The target was a bacterial DUF1353 domain-containing protein.

Target sequence: MRVGTKSLLFGVHQVLLHPLCVWLAWRKLYGTWPGWRETICIVVHDWGYWGLPNMDGPEGEQHPRLGARIALRLFGARYWVFCIGHSRQLANLIGTDPSRLCWADKFGVTLMPAWLYLLLGRLSGEVYEYRAESIKAGFMPPGVSLQDWHRRCMDYLRTVALQQVAAPVSAGSEAFRRALQKR

Starting binder sequence: MSKYLERLAEKSGDLSKEEALAIFKEYLTSPEYKKIINKGSGKEKKKQEKITRKLFLDLEKELD

Folding the sequences together gives this model.
């Protein structure tokens, strides 16, 4: 069974647990519950991992495409952009800022207790990919334990999500500033 | 946010899929896209161009 499928069934991206964490994270970050369209997007946003041989490799980095196509069919191009934008890499490619889903997704991962994250990540095998990639990229020392790797990752994810919510206009986009002025 | 993607993001439900595809086509020829894609070089640039083409095809596929 491929790691993407394992992650959805009994891993970090488990199809019920992970969306619940993201949904709760949204409330914590933005002060309101997600709307019904956003909630459906939260449910489907990671379904593209199904059948993928890696989480962060060439196939895994494209996982947002499936959820975005579902959102496009259900709710139109606005929600295609919203779902694509949960990936910072793909948002950059289409010339937009990461969406609110991006930060809720990152913060939502930190709401999972460390013991559960590591249990599920070990069961699916995905956590070994994440640690190996972080070492290769120079973000983690080569001998880092899974416990230390997780702690450092959650500190980073929490920091990034909270900073973006606290200073939402730092992106500097002229179109973004113009949209804010219409409030 | 570029005017191309602002149009996509603002026109939920009223924007035809043909209009969405046309907007993305305009973006792909824009200086904004060229600046983004040219930050990388060699294999990284080609990889990012391939991913962008798949995103375009996803929009095109949903026209029906």

All structures and binding outcomes described here were computed, not measured.

## Trial 1

M1G+F24R+Y27L+E62K was strongly disfavored by the calculation, and the starting design remained the baseline. No reliable binding mode emerged. Binder F24 and Y27 had rested against target I94, while binder E62 had formed a salt bridge with target R73. Placing arginine beside a hydrophobic patch and lysine beside a positive charge could both have been costly.

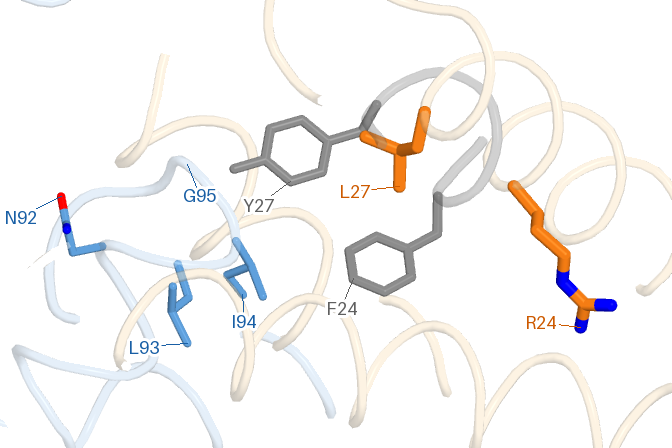
Y27L and F24R overlaid on the earlier pose near target L93, I94 and G95, with old side chains gray, new ones orange and target residues blue. Only one of the repeated predictions is pictured each time, with dashes for its possible hydrogen bonds; a bond that most other predictions lack is treated as absent in the text.

## Trial 2

L5M+Y27F+K47R outperformed the baseline in silico and was carried forward. The flexible M5 kept contact with target I94 and also reached T96. Lacking a hydroxyl, binder F27 gave up hydrogen bonds to the target backbone at L93 and G95 but stayed against I94 and G95, suggesting that those bonds were dispensable. Binder R47 preserved the salt bridge to target E61. No edit could be credited individually.

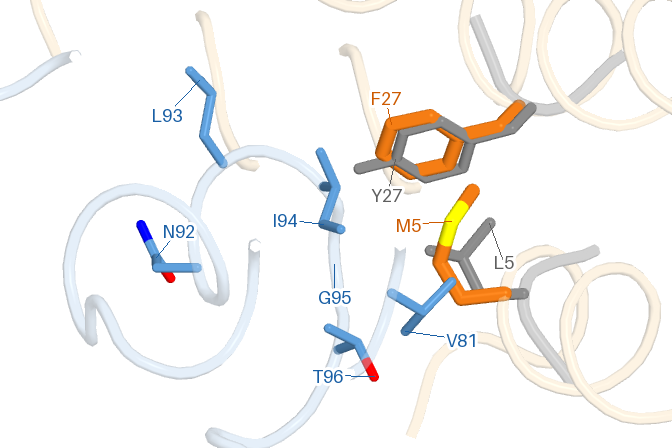
Y27F and L5M beside target V81, L93, I94, G95 and T96.

## Trial 3

With F24Y+Y33W+I51V+E62A, the modelled interface deteriorated. The more polar Y24 lost the contacts F24 had made with target W80 and I94. Binder A62 still touched target L72 but could not form salt bridges with R69 and R73. Either loss may have mattered, whereas binder V51 retained its partners and W33 stayed peripheral.

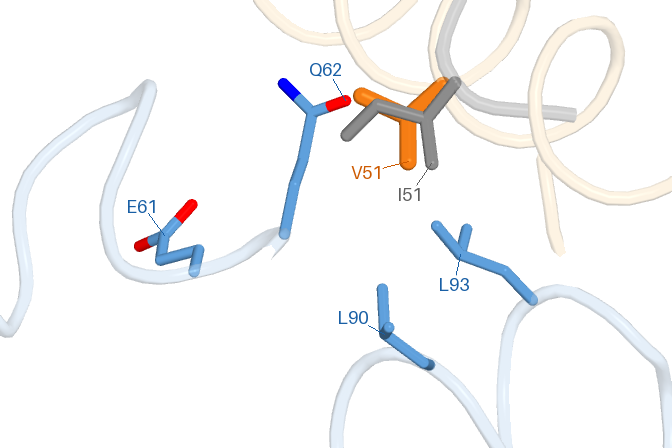
I51V among target E61, Q62, L90 and L93.

## Trial 4

I37T+Q48M+L55I+L63G underperformed by a wide margin in silico and could not be placed confidently on the target. In the baseline, binder Q48 lay against target L93, and binder L55 against target R65 and W80; the other edited positions made little or no contact. Isoleucine branches close to the backbone and may have fitted position 55 poorly, though its effect was not isolated.

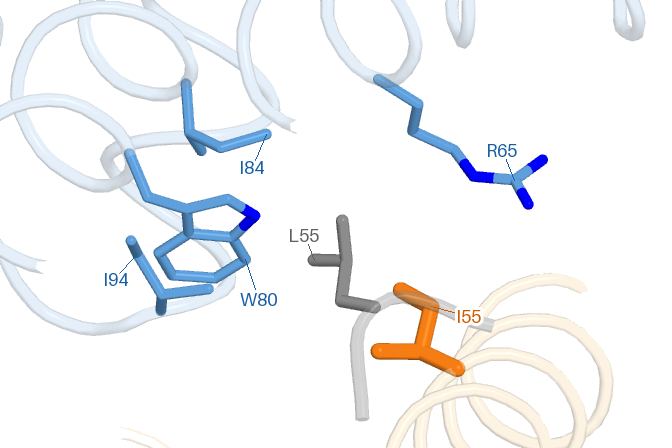
L55I overlaid on the earlier pose near target R65, W80, I84 and I94.

## Trial 5

The calculation disfavored F27Y+I51W+T52I+L55W. Binder W55 extended beyond target R65 and W80 to I84, L90, L93 and I94, and binder Y27 recovered its backbone hydrogen bonds. However, binder position 51 lost target L93, and binder F24 lost target I94. The bulky tryptophans may have disturbed neighboring packing, offsetting the wider contact.

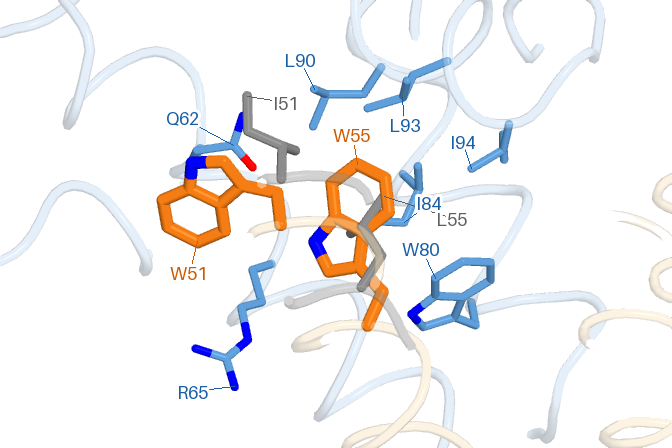
L55W and I51W with target Q62, R65, W80, I84, L90, L93 and I94.

## Trial 6

A9V+E32S+D58S+K61R made the modelled interface deteriorate sharply, leaving no dependable bound arrangement. Serine removed the charge through which binder D58 had paired with target R65, while arginine at binder position 61 kept a positive charge where K61 had approached target R69. A poorer match to this basic surface was one plausible cause.

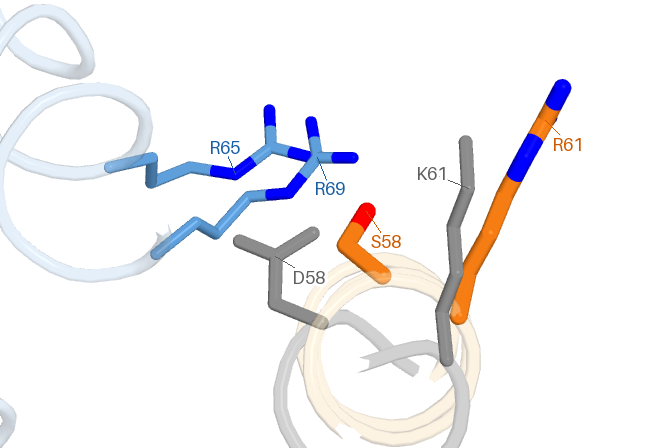
D58S and K61R overlaid on the earlier pose beside target R65 and R69.

## Trial 7

R47Q+D58E+L59W+K61D performed about as well as the baseline in silico and was not adopted. Binder D61 turned a like-charge approach to target R69 into a salt bridge, binder E58 still paired with target R65, and binder W59 added contact with target A77. Conversely, binder Q47 lost the bridge to target E61, and binder L8 and F24 lost some hydrophobic contact. Gains and losses may have cancelled.

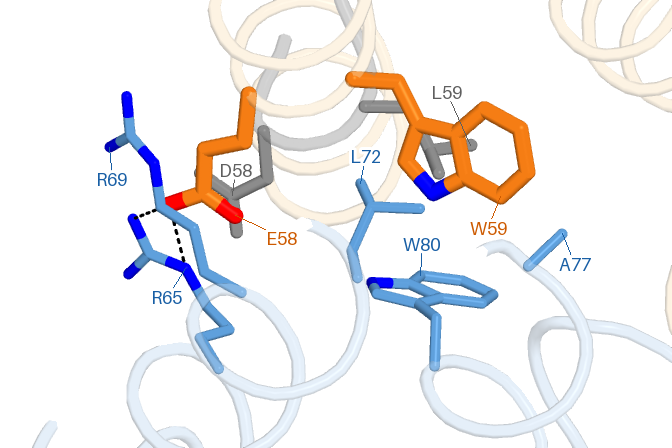
L59W and D58E near target R65, R69, L72, A77 and W80.

## Trial 8

K3R+L15P+K17T+I36V was favored by the calculation and became the baseline. Binder V36 met target N92 where I36 had met L93. Binder P15 and T17 only grazed the target around A77, and binder R3 made no lasting contact.

The binder also shifted, gaining hydrogen bonds from its Q48 to target Q89 and from its K54 to target Q62. Its first helix lost some contacts, and its E6 approached the similarly charged target D97. The benefit may therefore have come indirectly, through repositioning.

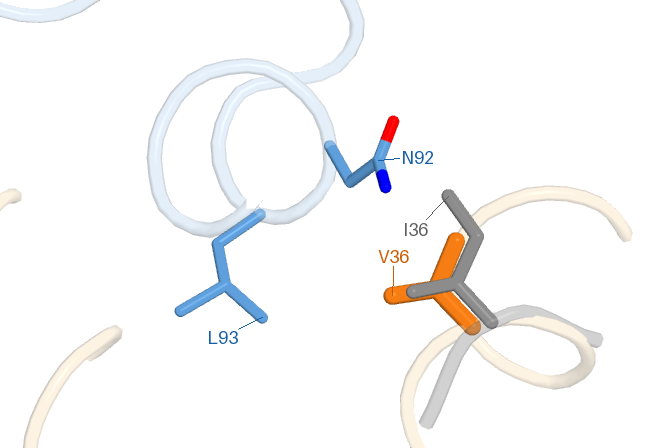
I36V near target N92 and L93, with the old binder overlaid on the new pose.

## Trial 9

S2A+L28Q+E32D+L55Y greatly underperformed the new baseline in silico, yielding no credible complex. Binder L55 had occupied a largely hydrophobic site formed by target R65, W80, I84, L90 and L93, which may not have accommodated a rigid ring bearing a hydroxyl. Alanine also removed the side-chain hydroxyl of binder S2, a residue previously hydrogen-bonded to target D97.

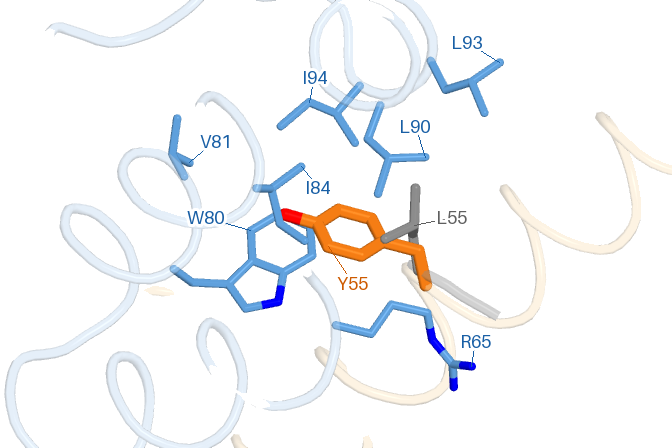
L55Y overlaid on the earlier pose among target R65, W80, I84, L90 and L93.

## Trial 10

The modelled interface deteriorated with E10Q+K54R+L55V+E62I. The binder moved, and its shorter V55 retained target R65, W80 and I84 but no longer reached L90 or L93. Binder I62 stayed against target L72 and R73 without the salt bridge, while binder R54 maintained the hydrogen bond to target Q62. Incomplete filling of the hydrophobic site probably contributed.

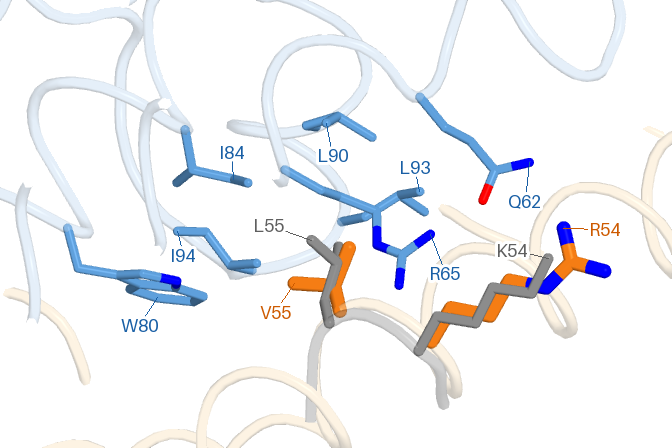
L55V and K54R with target Q62, R65, W80, I84, L90 and L93.

## Trial 11

The calculation strongly disfavored E6A+L55A+L59S and found no convincing placement. The edits truncated binder L55 and put a small polar residue in place of binder L59, which had covered target L72 and W80. Lost hydrophobic burial likely outweighed any relief from removing the negative charge near target D97.

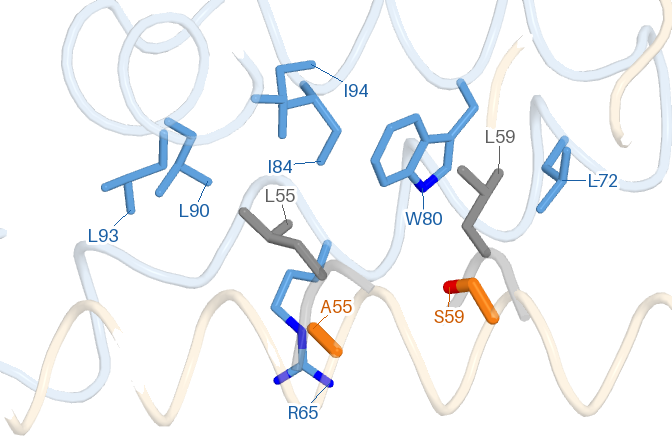
L55A and L59S overlaid on the earlier pose near target L72, W80, I84, L90 and L93.

## Trial 12

S2H+E6W+F24E+L55I also underperformed severely in silico, and its bound position was uncertain. Glutamate introduced a charge where binder F24 had touched the nonpolar target I94, histidine replaced the binder serine bonded to target D97, and isoleucine again replaced binder L55. Any of these, or the bulky binder W6, could have been responsible.

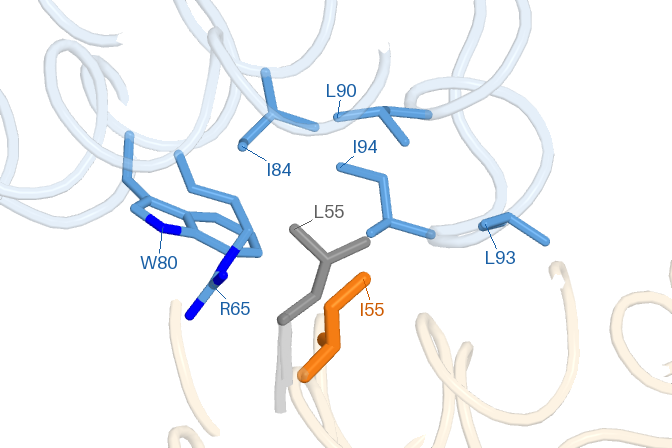
L55I overlaid on the earlier pose among target R65, W80, I84, L90, L93 and I94.

## Trial 13

E10R+V36L+E62L was neither favored nor disfavored by the calculation, so the baseline stood. Binder L36 touched target L93 as well as N92, while binder R10 had no consistent partner. Binder L62 lay against target L72 and R73 but lacked the salt bridge. That bridge thus appeared nonessential, although added packing elsewhere may have compensated.

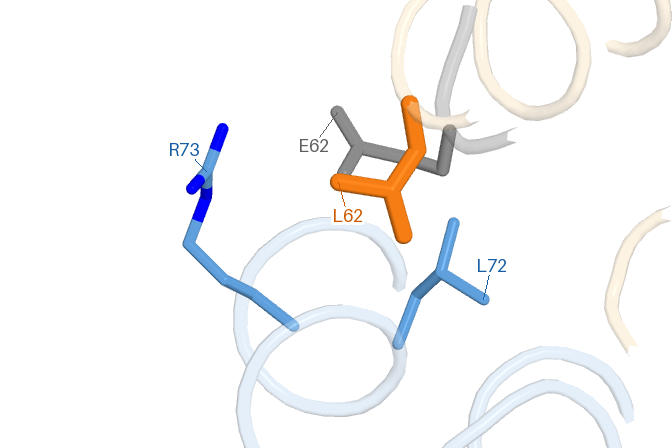
E62L beside target L72 and R73.

## Trial 14

R3K+T17K+F27Y+V36I, which restored starting residues, underperformed in silico. Binder Y27 again hydrogen-bonded to the target backbone at L93 and G95, and the first helix regained contacts. However, the pose shifted, and the hydrogen bonds from binder Q48 and K54 to target Q89 and Q62 disappeared. This was consistent with the positioning reached in trial 8 being useful.

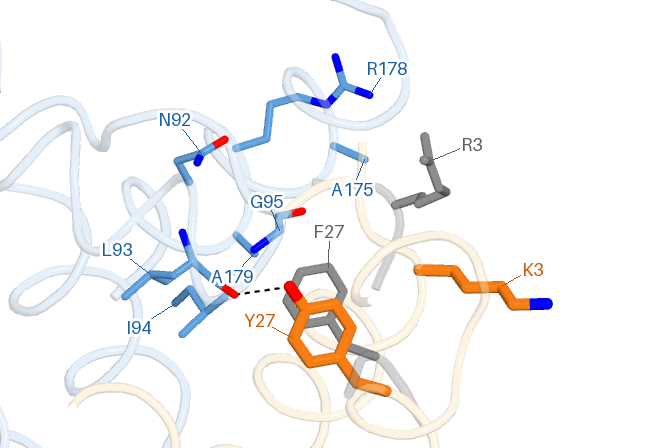
F27Y and R3K with target N92, L93, I94, G95, A175, R178 and A179.

## Trial 15

With D14N+F24L+I51S+D58E, the modelled interface deteriorated greatly, and no trustworthy complex was obtained. Serine removed the hydrophobic bulk that binder I51 had set against target E61, Q62 and L93, and leucine replaced the binder ring next to target I94. These edits seemed likelier causes than D58E, which had preserved its salt bridge in trial 7.

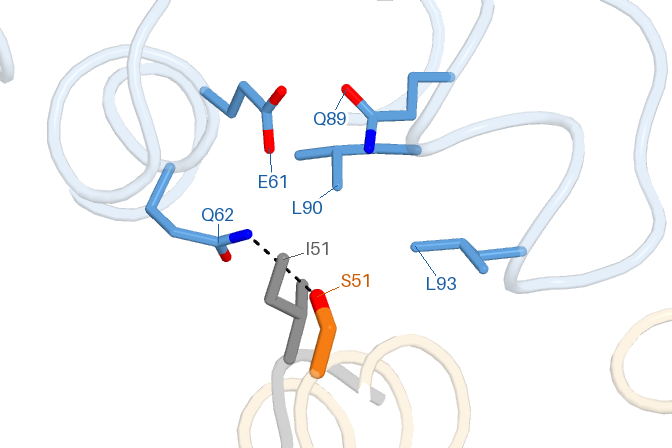
I51S overlaid on the earlier pose near target E61, Q62, Q89, L90 and L93.

## Final design and target preferences

The best design came from trial 8 and far outperformed the start in silico, with a confidently predicted interface. It carried K3R+L5M+L15P+K17T+Y27F+I36V+K47R.

Final binder sequence: MSRYMERLAEKSGDPSTEEALAIFKEFLTSPEYKKVINKGSGKEKKRQEKITRKLFLDLEKELD

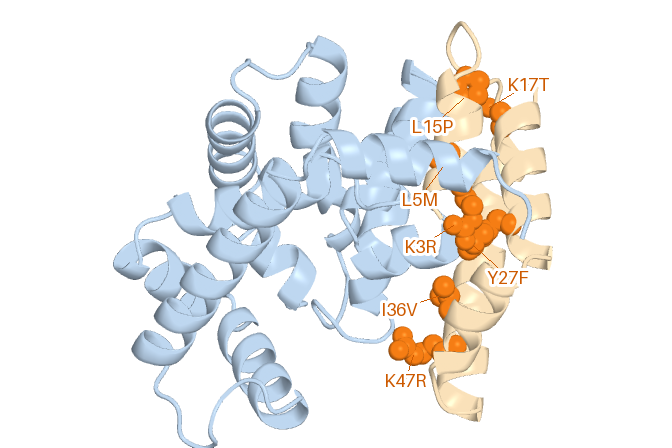
The final complex, with the target pale blue, the binder pale orange and side chains that differ from the start as orange spheres.

The predictions favored a closely fitted hydrophobic center on the binder's fourth helix: I51 against target L93, L55 among target W80, I84, L90 and L93, and a large nonpolar residue at 59 over target L72 and W80. Alongside it, they favored phenylalanines at binder positions 24 and 27 against target I94, with binder M5 and V36 meeting target T96 and N92, respectively.

Around this center, the preferred design had complementary polar groups. An acidic residue at binder position 58 faced target R65 and R69, and binder Q48 and K54 hydrogen-bonded to target Q89 and Q62. The salt bridges from binder R47 and E62 to target E61 and R73 appeared replaceable when other contacts were gained.

The calculation disfavored every variant that replaced binder F24, F27, I51 or L55, as well as those with serine at 58 or 59, or with lysine or alanine at 62. Because edits always came in groups, these preferences were inferences about combinations and did not establish the effect of any single residue.